# Nanobody replacements against an Oceanobacillus HK97 gp10 family protein

A tryptophan on one of the target's helices marks this site, alongside an arginine, an isoleucine and a glutamate from the same helical stretch and an N-terminal strand nearby. The target is an HK97 gp10 family phage protein from Oceanobacillus, possibly a single domain of it, and the binder is a 126-residue nanobody. All structures and binding effects here come from computation, not measurement.

Target sequence: MSGFKVTVEGLDKVMNDFSGRGRRAQDRADKVTETYTRKMAIEASGNAPVKTGDLRADIAASPKRLGKASWQYGSTLDYAGIQEFTHRSKKGFIRKSIWDNEADYQRAIKREVAD

Starting nanobody: DVQLVESGGGLVQAGGSLRVSCAASGRTSSVYTMGWFRQAPGKEREFVAAIRLIIIYIYYADSVKGRFTISRDSAKNTVYLQMNSLKPEDTAVYYCAAAVNKYWDLDTTTEGYLYWGQGTQVTVSS

A model of the two together, with the target as the first chain:
Amino acid sequence: MSGFKVTVEGLDKVMNDFSGRGRRAQDRADKVTETYTRKMAIEASGNAPVKTGDLRADIAASPKRLGKASWQYGSTLDYAGIQEFTHRSKKGFIRKSIWDNEADYQRAIKREVAD
Amino acid sequence: DVQLVESGGGLVQAGGSLRVSCAASGRTSSVYTMGWFRQAPGKEREFVAAIRLIIIYIYYADSVKGRFTISRDSAKNTVYLQMNSLKPEDTAVYYCAAAVNKYWDLDTTTEGYLYWGQGTQVTVSS
């Protein structure tokens, strides 16, 4: 099991909603998605097991744009997925950042694509 | 309520490929995660793969990693499982499942999924 990556695309349940928007709305959606991706990466880094300093640093540096309003964070380290799903006390350190932010992100992204 | 219908099962030779699909209908906006499970004769239902649908992450069972790919078409409310390099031990009924529960620590257990399809048979011959 290698790495664990999260893709942030708040409108992905209805693909055509985003494509029907003007360029300014798409740019605002991109900025909100970047903001939340970076926020979640910082939180996930802080939640990660302390003994794995390489993991925390990798997550903190991970935010990456895949496309407009589509961003990614996580880790490429071989043991990241194992720690995420099986760590005795710290499992779910990336997923917790999703749980803590997903509703707020959805609200923000919907607001930015509204007319 | 969410209805799930699997399709695409069949007979395939070892080393071959097959794609199964799960079409979701009903209150699909309440679904946080879609998963695939499988059950071979005489065995318990086991986790295969899951995809979270809003902020996307994907997770695979170790036995299928590198060979199976889960994906979705949000416009069609459909989740796919592409199965490559199939082995006889992949023979099972494959079930699609949907979770409405936000709790992420249940993604790989049957208890985390409220809605289930009827299953589609995949048979891999040697």
């Amino acid at each position: 099991m290698s790495g664990f990556k999260v893709t942030v695309e708040g409108l992905d349940k209805v693909m055509n909603d985003f494509s029907g928007r003007g360029r300014r709305a798409q740019d605002r959606a991109d900025k909100v998605t970047e903001t939340y991706t970076r926020k979640m990466a910082i939180e996930a880094s802080g939640n990660a097991p302390v003994k794995t300093g390489d993991l925390r640093a990798d997550i903190a540096a991970s935010p990456k744009r895949l496309g407009k309003a589509s961003w990614q964070y996580g880790s490429t380290l071989d043991y990241a997925g194992i720690q995420e799903f099986t760590h005795r006390s710290k499992k779910g350190f990336i997923r917790k950042s999703i749980w803590d932010n997903e509703a707020d992100y959805q609200r923000a992204i919907k607001r930015e694509v509204a007319d | 309520d969410v209805q799930l219908v699997e399709s695409g099962g069949g007979l395939v030779q070892a080393g071959g490929s097959l794609r199964v699909s799960c079409a979701a209908s009903g209150r699909t906006s309440s679904v946080y995660t879609m998963g695939w499970f499988r059950q071979a004769p005489g065995k318990e239902r086991e986790f295969v793969a899951a995809i979270r649908l809003i902020i996307i992450y994907i997770y695979y069972a170790d036995s299928v990693k590198g060979r199976f790919t889960i994906s979705r078409d949000s416009a069609k409310n459909t989740v796919y499982l592409q199965m490559n390099s199939l082995k006889p031990e992949d023979t099972a009924v494959y079930y699609c499942a949907a979770a409405v529960n936000k709790y992420w620590d249940l993604d790989t257990t049957t208890e985390g999924y409220l809605y289930w399809g009827q299953g589609t048979q995949v048979t891999v011959s040697s």

Numbering is sequential along each chain, without an antibody scheme. Replacements are always in the binder, and each variant is built on and compared with the working design, the best one so far.

## 1. V31->E/Y57->F/W104->T

The V31->E/Y57->F/W104->T variant is predicted to bind on par with the working design, here the starting nanobody, which is kept. In CDR2, F57 retains the tyrosine's packing against target F4, V6, R95 and I98 and adds I94, so the hydroxyl appears dispensable. In CDR3, T104 gives up the tryptophan's packing on target G92, R95, K96 and W99 and its backbone hydrogen bond to R95, with no evident net cost. CDR1 position 31 loses only a faint touch on target K13.

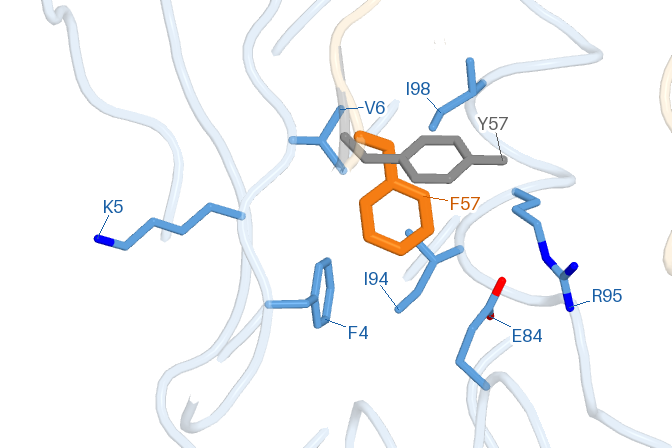
Y57->F near target F4, V6, R95 and I98, with the old side chain gray, the new one orange and target residues blue. Dashes in these pictures mark polar contacts in a single prediction; a bond that most other predictions lack is treated as absent in the text.

## 2. S30->V/L53->I/Y57->T

Due to S30->V/L53->I/Y57->T, the predicted interaction is severely undermined, and the variant has no reliable placement on the target. Binder S30 and L53 make little contact to begin with. The likeliest cause is at position 57, where threonine is too short to span the target's strand and helix as an aromatic ring does.

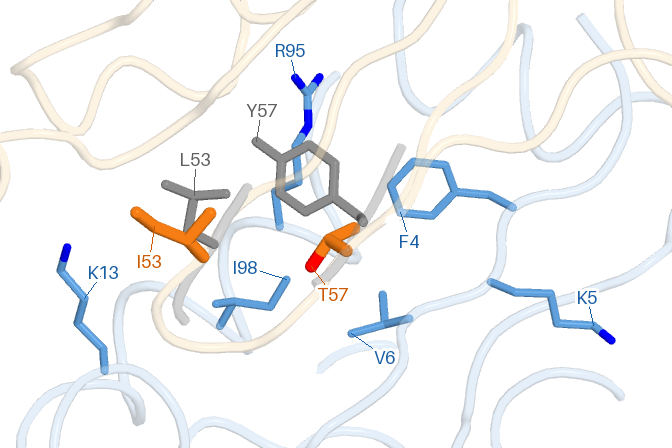
Y57->T and L53->I, with target F4, V6, K13, R95 and I98.

## 3. Y59->F/Y103->F

When Y59->F/Y103->F is compared with the working design, its predicted binding is judged equivalent, and it is not adopted. In CDR2, F59 rests on target F85 just as tyrosine does, while F103 in CDR3 draws back to the fringe of target W99. Neither hydroxyl seems to matter much.

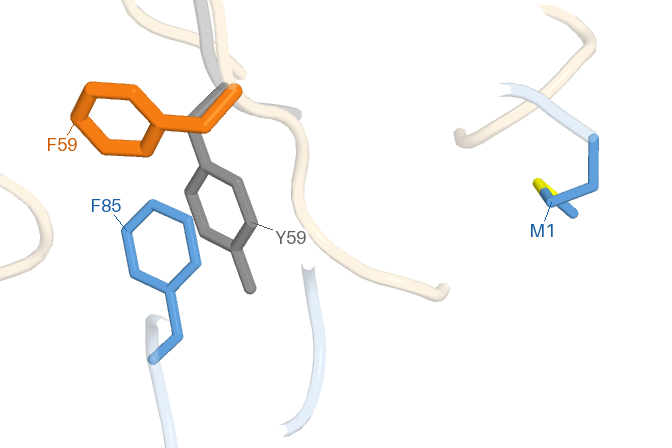
Y59->F beside target M1 and F85.

## 4. Y32->G/Y59->T/K102->R

Y32->G/Y59->T/K102->R yields a looser binder in the model. Binder T59 still meets target F85, though with less surface than a ring offers. Binder R102 only grazes target W99, where lysine packs, and G32 drops a marginal contact with target E102. Elsewhere, binder I56 gains target E9, but the salt bridge from binder D107 to target R95 disappears. Any of these losses could contribute.

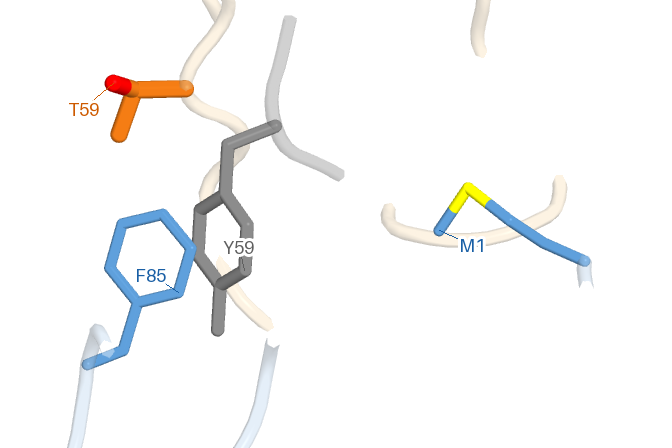
Y59->T beside target M1 and F85.

## 5. S29->E/I55->W

With S29->E/I55->W in place, the binder is predicted to underperform the working design badly, and no dependable complex emerges. In CDR2, I55 sits among target V8, M40, I98, E102 and Y105 and makes a backbone hydrogen bond to E102. Tryptophan is plausibly too large for this mostly hydrophobic pocket, though the backbone hydrogen bond between binder S29 and target K13 may also be disturbed.

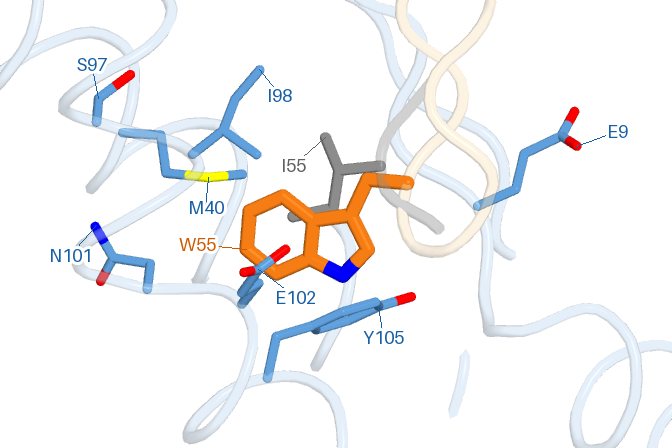
I55->W among target M40, I98, E102 and Y105.

## 6. S30->H/R52->Q/L53->D/I58->P

If S30->H/R52->Q/L53->D/I58->P is tested, it is expected to come out far behind the working design. Its position on the target is uncertain. In CDR2, R52 lies against target I98 and forms a salt bridge with target E102, which neutral glutamine cannot reproduce. The other positions make little contact, but a new charge at 53 or a proline at 58 could distort the loop.

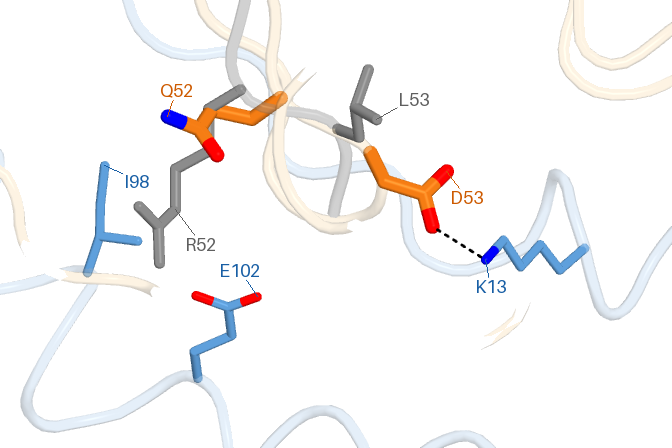
L53->D and R52->Q, with target K13, I98 and E102.

## 7. L53->F/I55->V/I56->L/I58->R

The L53->F/I55->V/I56->L/I58->R variant is predicted to show weaker binding than the working design. Binder V55 reaches target V6, V8 and I98 but loses M40, E102 and Y105 along with the hydrogen bond, suggesting that valine underfills the pocket. Binder R52 also slips off target I98. Binder L56 keeps the backbone-to-backbone hydrogen bond with target T7 and adds packing there, while F53 and R58 contribute little contact.

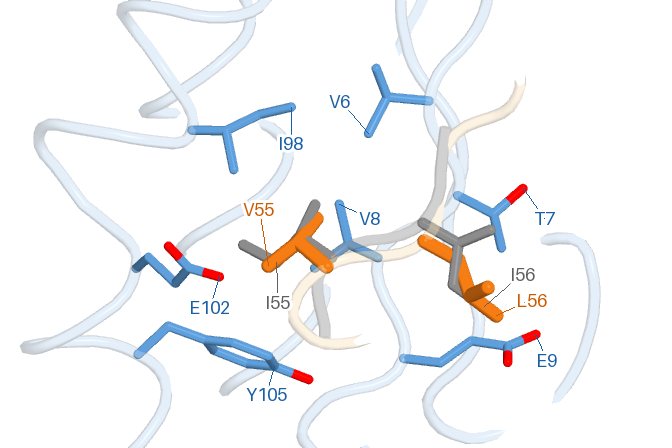
I55->V and I56->L near target V6, T7, V8, I98 and E102.

## 8. R52->K/Y57->Q/Y59->M/D105->Y

Due to R52->K/Y57->Q/Y59->M/D105->Y, the modelled interaction is greatly weakened, with no trustworthy binding geometry. The variant removes the CDR2 rings that cover target F4, V6 and F85. Lysine at 52 keeps the charge but has less reach toward target E102, and tyrosine at 105 adds bulk beside target R95. Losing both rings is a plausible cause, though the effects cannot be separated.

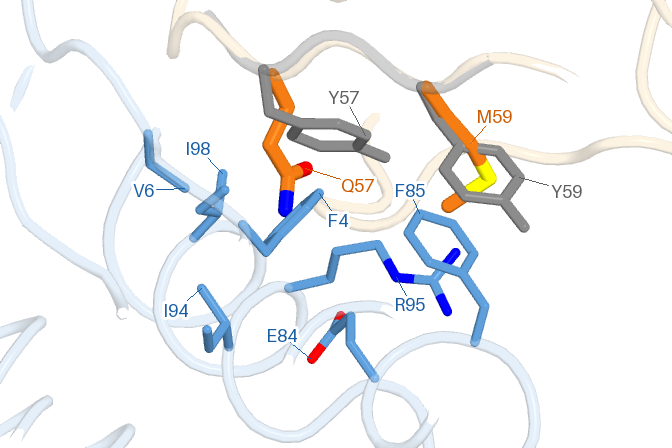
Y57->Q and Y59->M laid onto the earlier design's pose, near target F4, V6, F85, R95 and I98.

## 9. Y32->F/R52->L/I56->L/D107->E

Set against the working design, Y32->F/R52->L/I56->L/D107->E is judged much worse in predicted binding, and it finds no convincing placement. The replacements at 32, 56 and 107 are chemically conservative. Leucine at 52 removes the charge that pairs with target E102, which makes it the leading suspect.

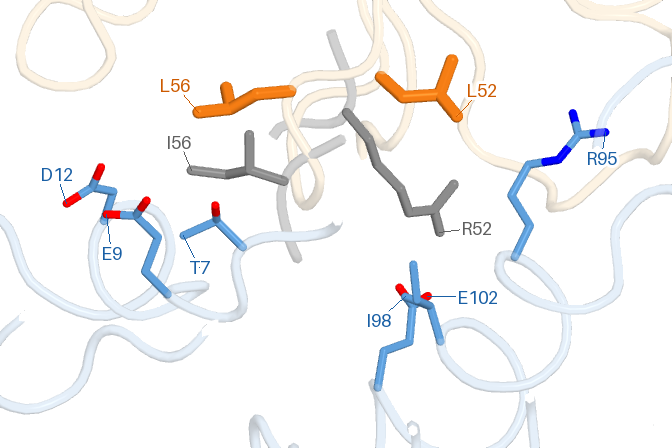
I56->L and R52->L near target T7, R95, I98 and E102.

## 10. L53->V/Y59->D

L53->V/Y59->D gives a far looser predicted binder whose pose is unresolved. Aspartate at 59 would put a negative charge against the nonpolar ring of target F85, a poor match. Binder L53 has no stable target contact, but it may support the shape of CDR2, so valine cannot be cleared of blame.

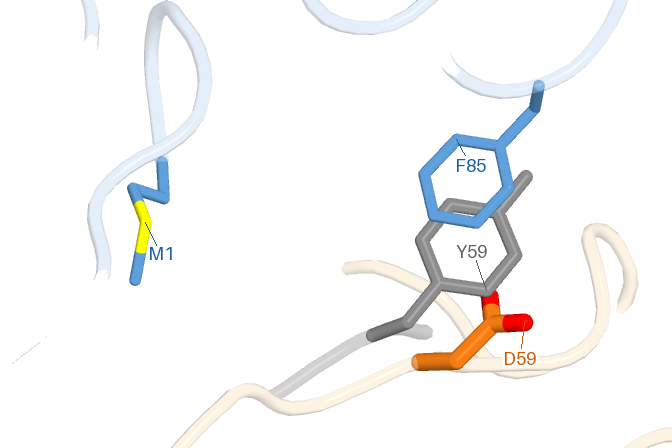
Y59->D beside target M1 and F85.

## 11. R52->I/L53->Y/Y57->T

With R52->I/L53->Y/Y57->T in place, the binder falls far short of the working design in the prediction and cannot be positioned reliably. It gives up both the charge facing target E102 and the ring against target F4, V6, R95 and I98. Either loss could be enough, and the bulkier Y53 may add to them.

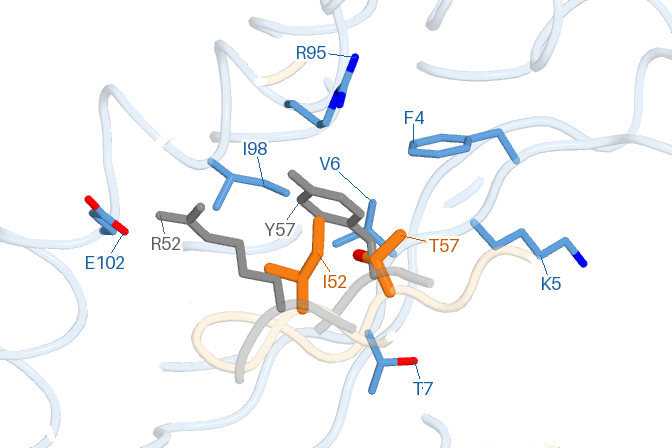
Y57->T and R52->I near target F4, V6, R95, I98 and E102.

## 12. S29->N/I55->N/D107->E

If S29->N/I55->N/D107->E is tested, the model expects it to trail the working design by a wide margin. No well-defined complex forms. Asparagine at 55 is close to isoleucine in size but would bury a polar amide among target V8, M40 and I98. That mismatch seems likelier to matter than the longer acid at 107, although binder S29 changes here too, as in variant 5.

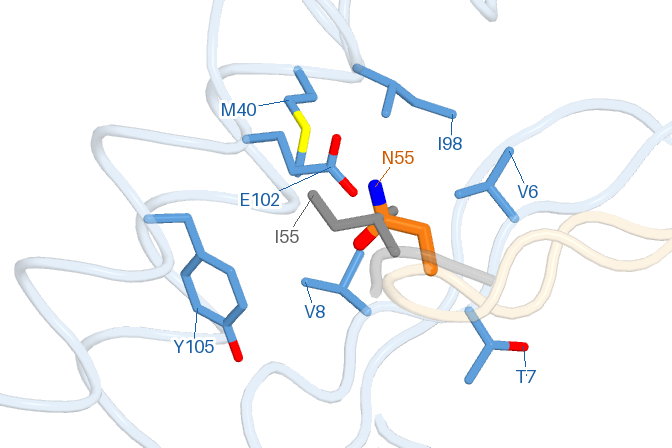
I55->N laid onto the earlier design's pose, among target V8, M40, I98, E102 and Y105.

## 13. I56->V/D107->E

The I56->V/D107->E variant is expected to bind about as well as the working design, which stays unchanged. Binder V56 preserves the bond to target T7, as expected for a contact between backbones, and E107 preserves the salt bridge to target R95. Glutamate at 107 is therefore unlikely to explain variants 9 and 12 by itself.

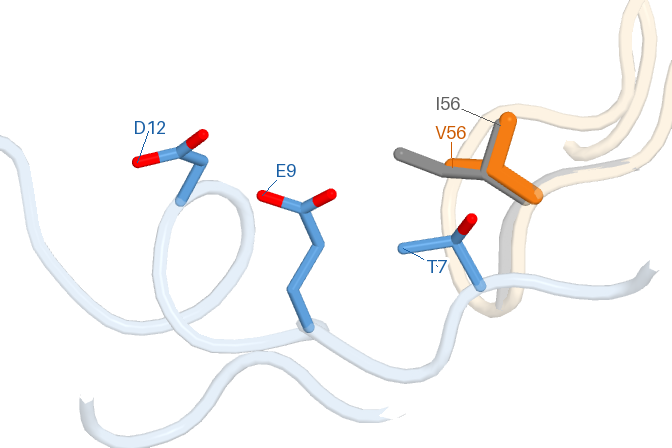
I56->V beside target T7, E9 and D12.

## 14. S30->N/Y57->S/Y59->F/W104->R

Due to S30->N/Y57->S/Y59->F/W104->R, the predicted interaction is undermined, and the binding mode is left in doubt. Phenylalanine at 59 is tolerated in variant 3, and position 30 is peripheral. Serine at 57 probably leaves the patch around target V6 and I98 uncovered, while arginine at 104 could be repelled by target R95 and K96.

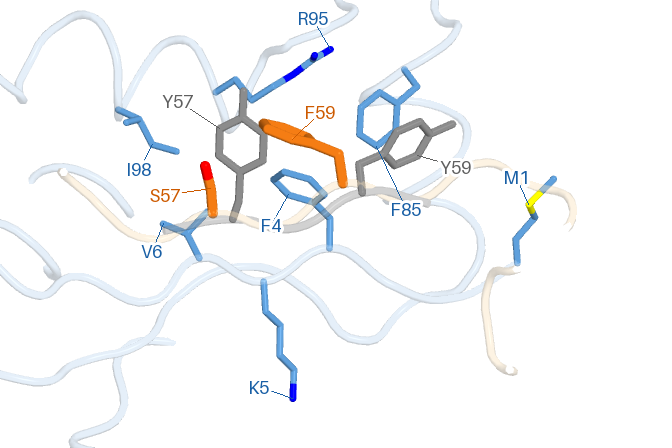
Y57->S and Y59->F near target F4, V6, F85, R95 and I98.

## 15. I56->M/Y103->K/W104->N

Compared with the working design, I56->M/Y103->K/W104->N is judged better in predicted binding, and it becomes the new working design. Binder M56 keeps the backbone bond to target T7 and also packs against that residue. Binder K103 lies on target W99, where a lysine's chain and charge can suit the indole ring, and Y57 picks up target I94. Binder N104 only brushes target R95 and W99, giving up the tryptophan's broad contact. The contacts do not fully explain the gain, and no single replacement can be credited.

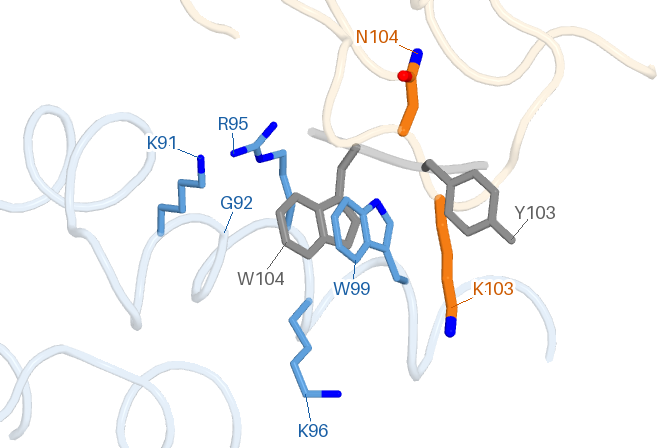
W104->N and Y103->K near target G92, R95, K96 and W99.

## 16. Y57->W/D107->E

Y57->W/D107->E yields a much tighter binder in the model and is carried forward. The tyrosine at 57 contacts target V6, I94, R95 and I98, whereas tryptophan keeps V6 and R95 and trades the isoleucines for F4 and F85. Binder E107 maintains the salt bridge to target R95. Binder Y59 gains target G81, and R52 loses its packing on target I98. Since D107->E is part of the neutral variant 13, the larger ring linking two target phenylalanines is the likelier source of the gain, though it is not tested alone.

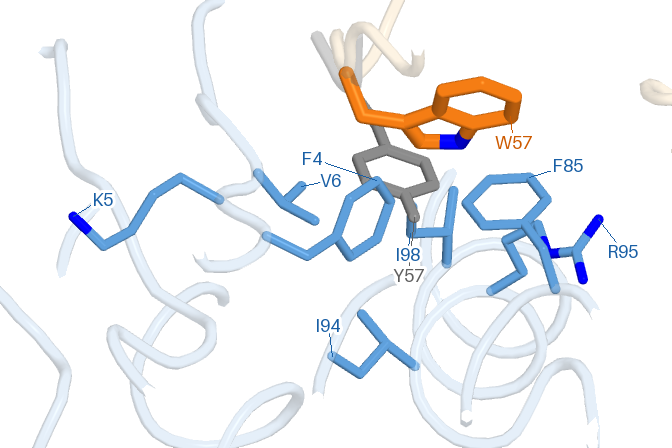
Y57->W among target F4, V6, F85, I94, R95 and I98.

## 17. I54->N/Y59->W/L106->R/T108->S

With I54->N/Y59->W/L106->R/T108->S in place, the binder is predicted to outperform the working design and takes its place. Binder W59 extends the tyrosine's contact with target G81 and F85 to include I82, and N54 shifts from target E102 to L11. In CDR3, S108 eases away from target F85, and R106 only skims target R95. Wider coverage of the helix by W59 is a reasonable explanation, but the replacements are assessed only together.

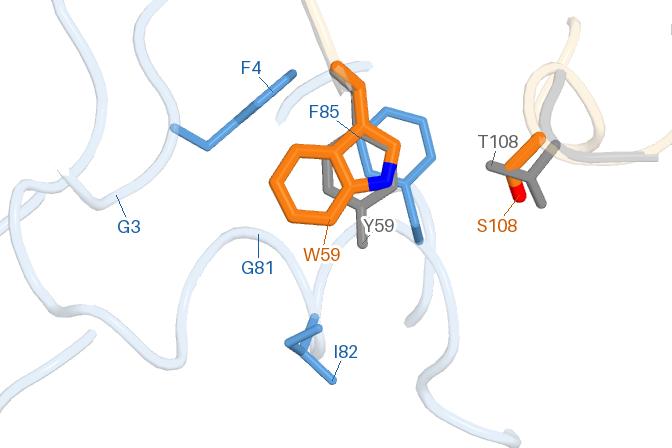
Y59->W and T108->S near target F4, G81, I82 and F85.

## 18. K102->I/K103->L/N104->D

If K102->I/K103->L/N104->D is tested, it is predicted to finish far behind the working design, with no credible pose. It removes both CDR3 lysines beside target W99 and adds an acid, making the loop markedly more negative. Lost lysine contact with the indole or an altered loop shape may be responsible, but the light contacts at 102 and 104 do little to explain so large a drop.

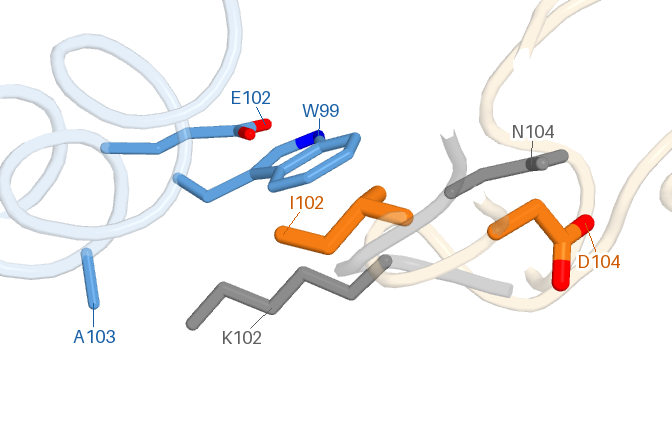
K102->I and N104->D near target W99, E102 and A103.

## The resulting design

The best design overall is variant 17, which also carries the replacements from variants 15 and 16. Its predicted binding is far better than that of the starting nanobody, and its interface is modelled with confidence.

Final nanobody: DVQLVESGGGLVQAGGSLRVSCAASGRTSSVYTMGWFRQAPGKEREFVAAIRLNIMWIWYADSVKGRFTISRDSAKNTVYLQMNSLKPEDTAVYYCAAAVNKKNDRESTTEGYLYWGQGTQVTVSS

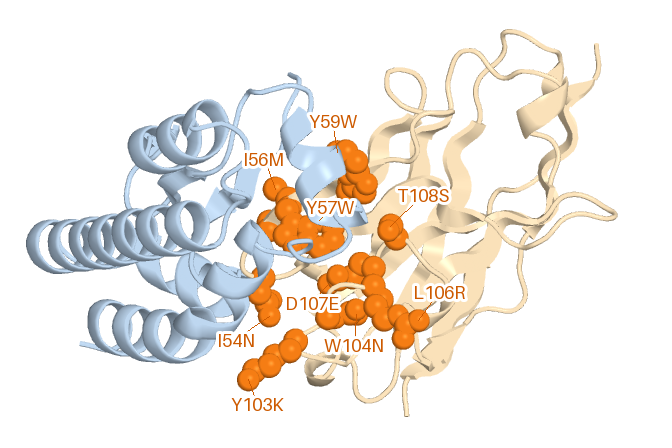
The whole final complex, with the target pale blue, the binder pale orange and side chains that differ from the start as orange spheres.

## What this target wants

The predictions favor an interface carried mainly by CDR2. They favor aromatic rings at binder positions 57 and 59, with tryptophan at both in the best design, covering target F4, V6, G81, I82, F85 and R95. Position 55 does best with isoleucine against target V8, M40 and I98, and position 52 with arginine paired to target E102. Position 56 bonds to target T7 through its backbone and accepts several hydrophobic side chains.

In CDR3, the predictions favor an acid at 107 for target R95, and the best design sets K103 and D105 against target W99. A large ring at 104 appears unnecessary.

The changes to avoid are small or polar residues at 57, an acid at 59, a larger, smaller or polar residue at 55, replacement of R52, and stripping positive charge from CDR3 while adding an acid. Every variant that alters binder L53 also fares worse in the model, despite that residue's lack of stable contact. Because all variants combine replacements, these preferences remain inferences.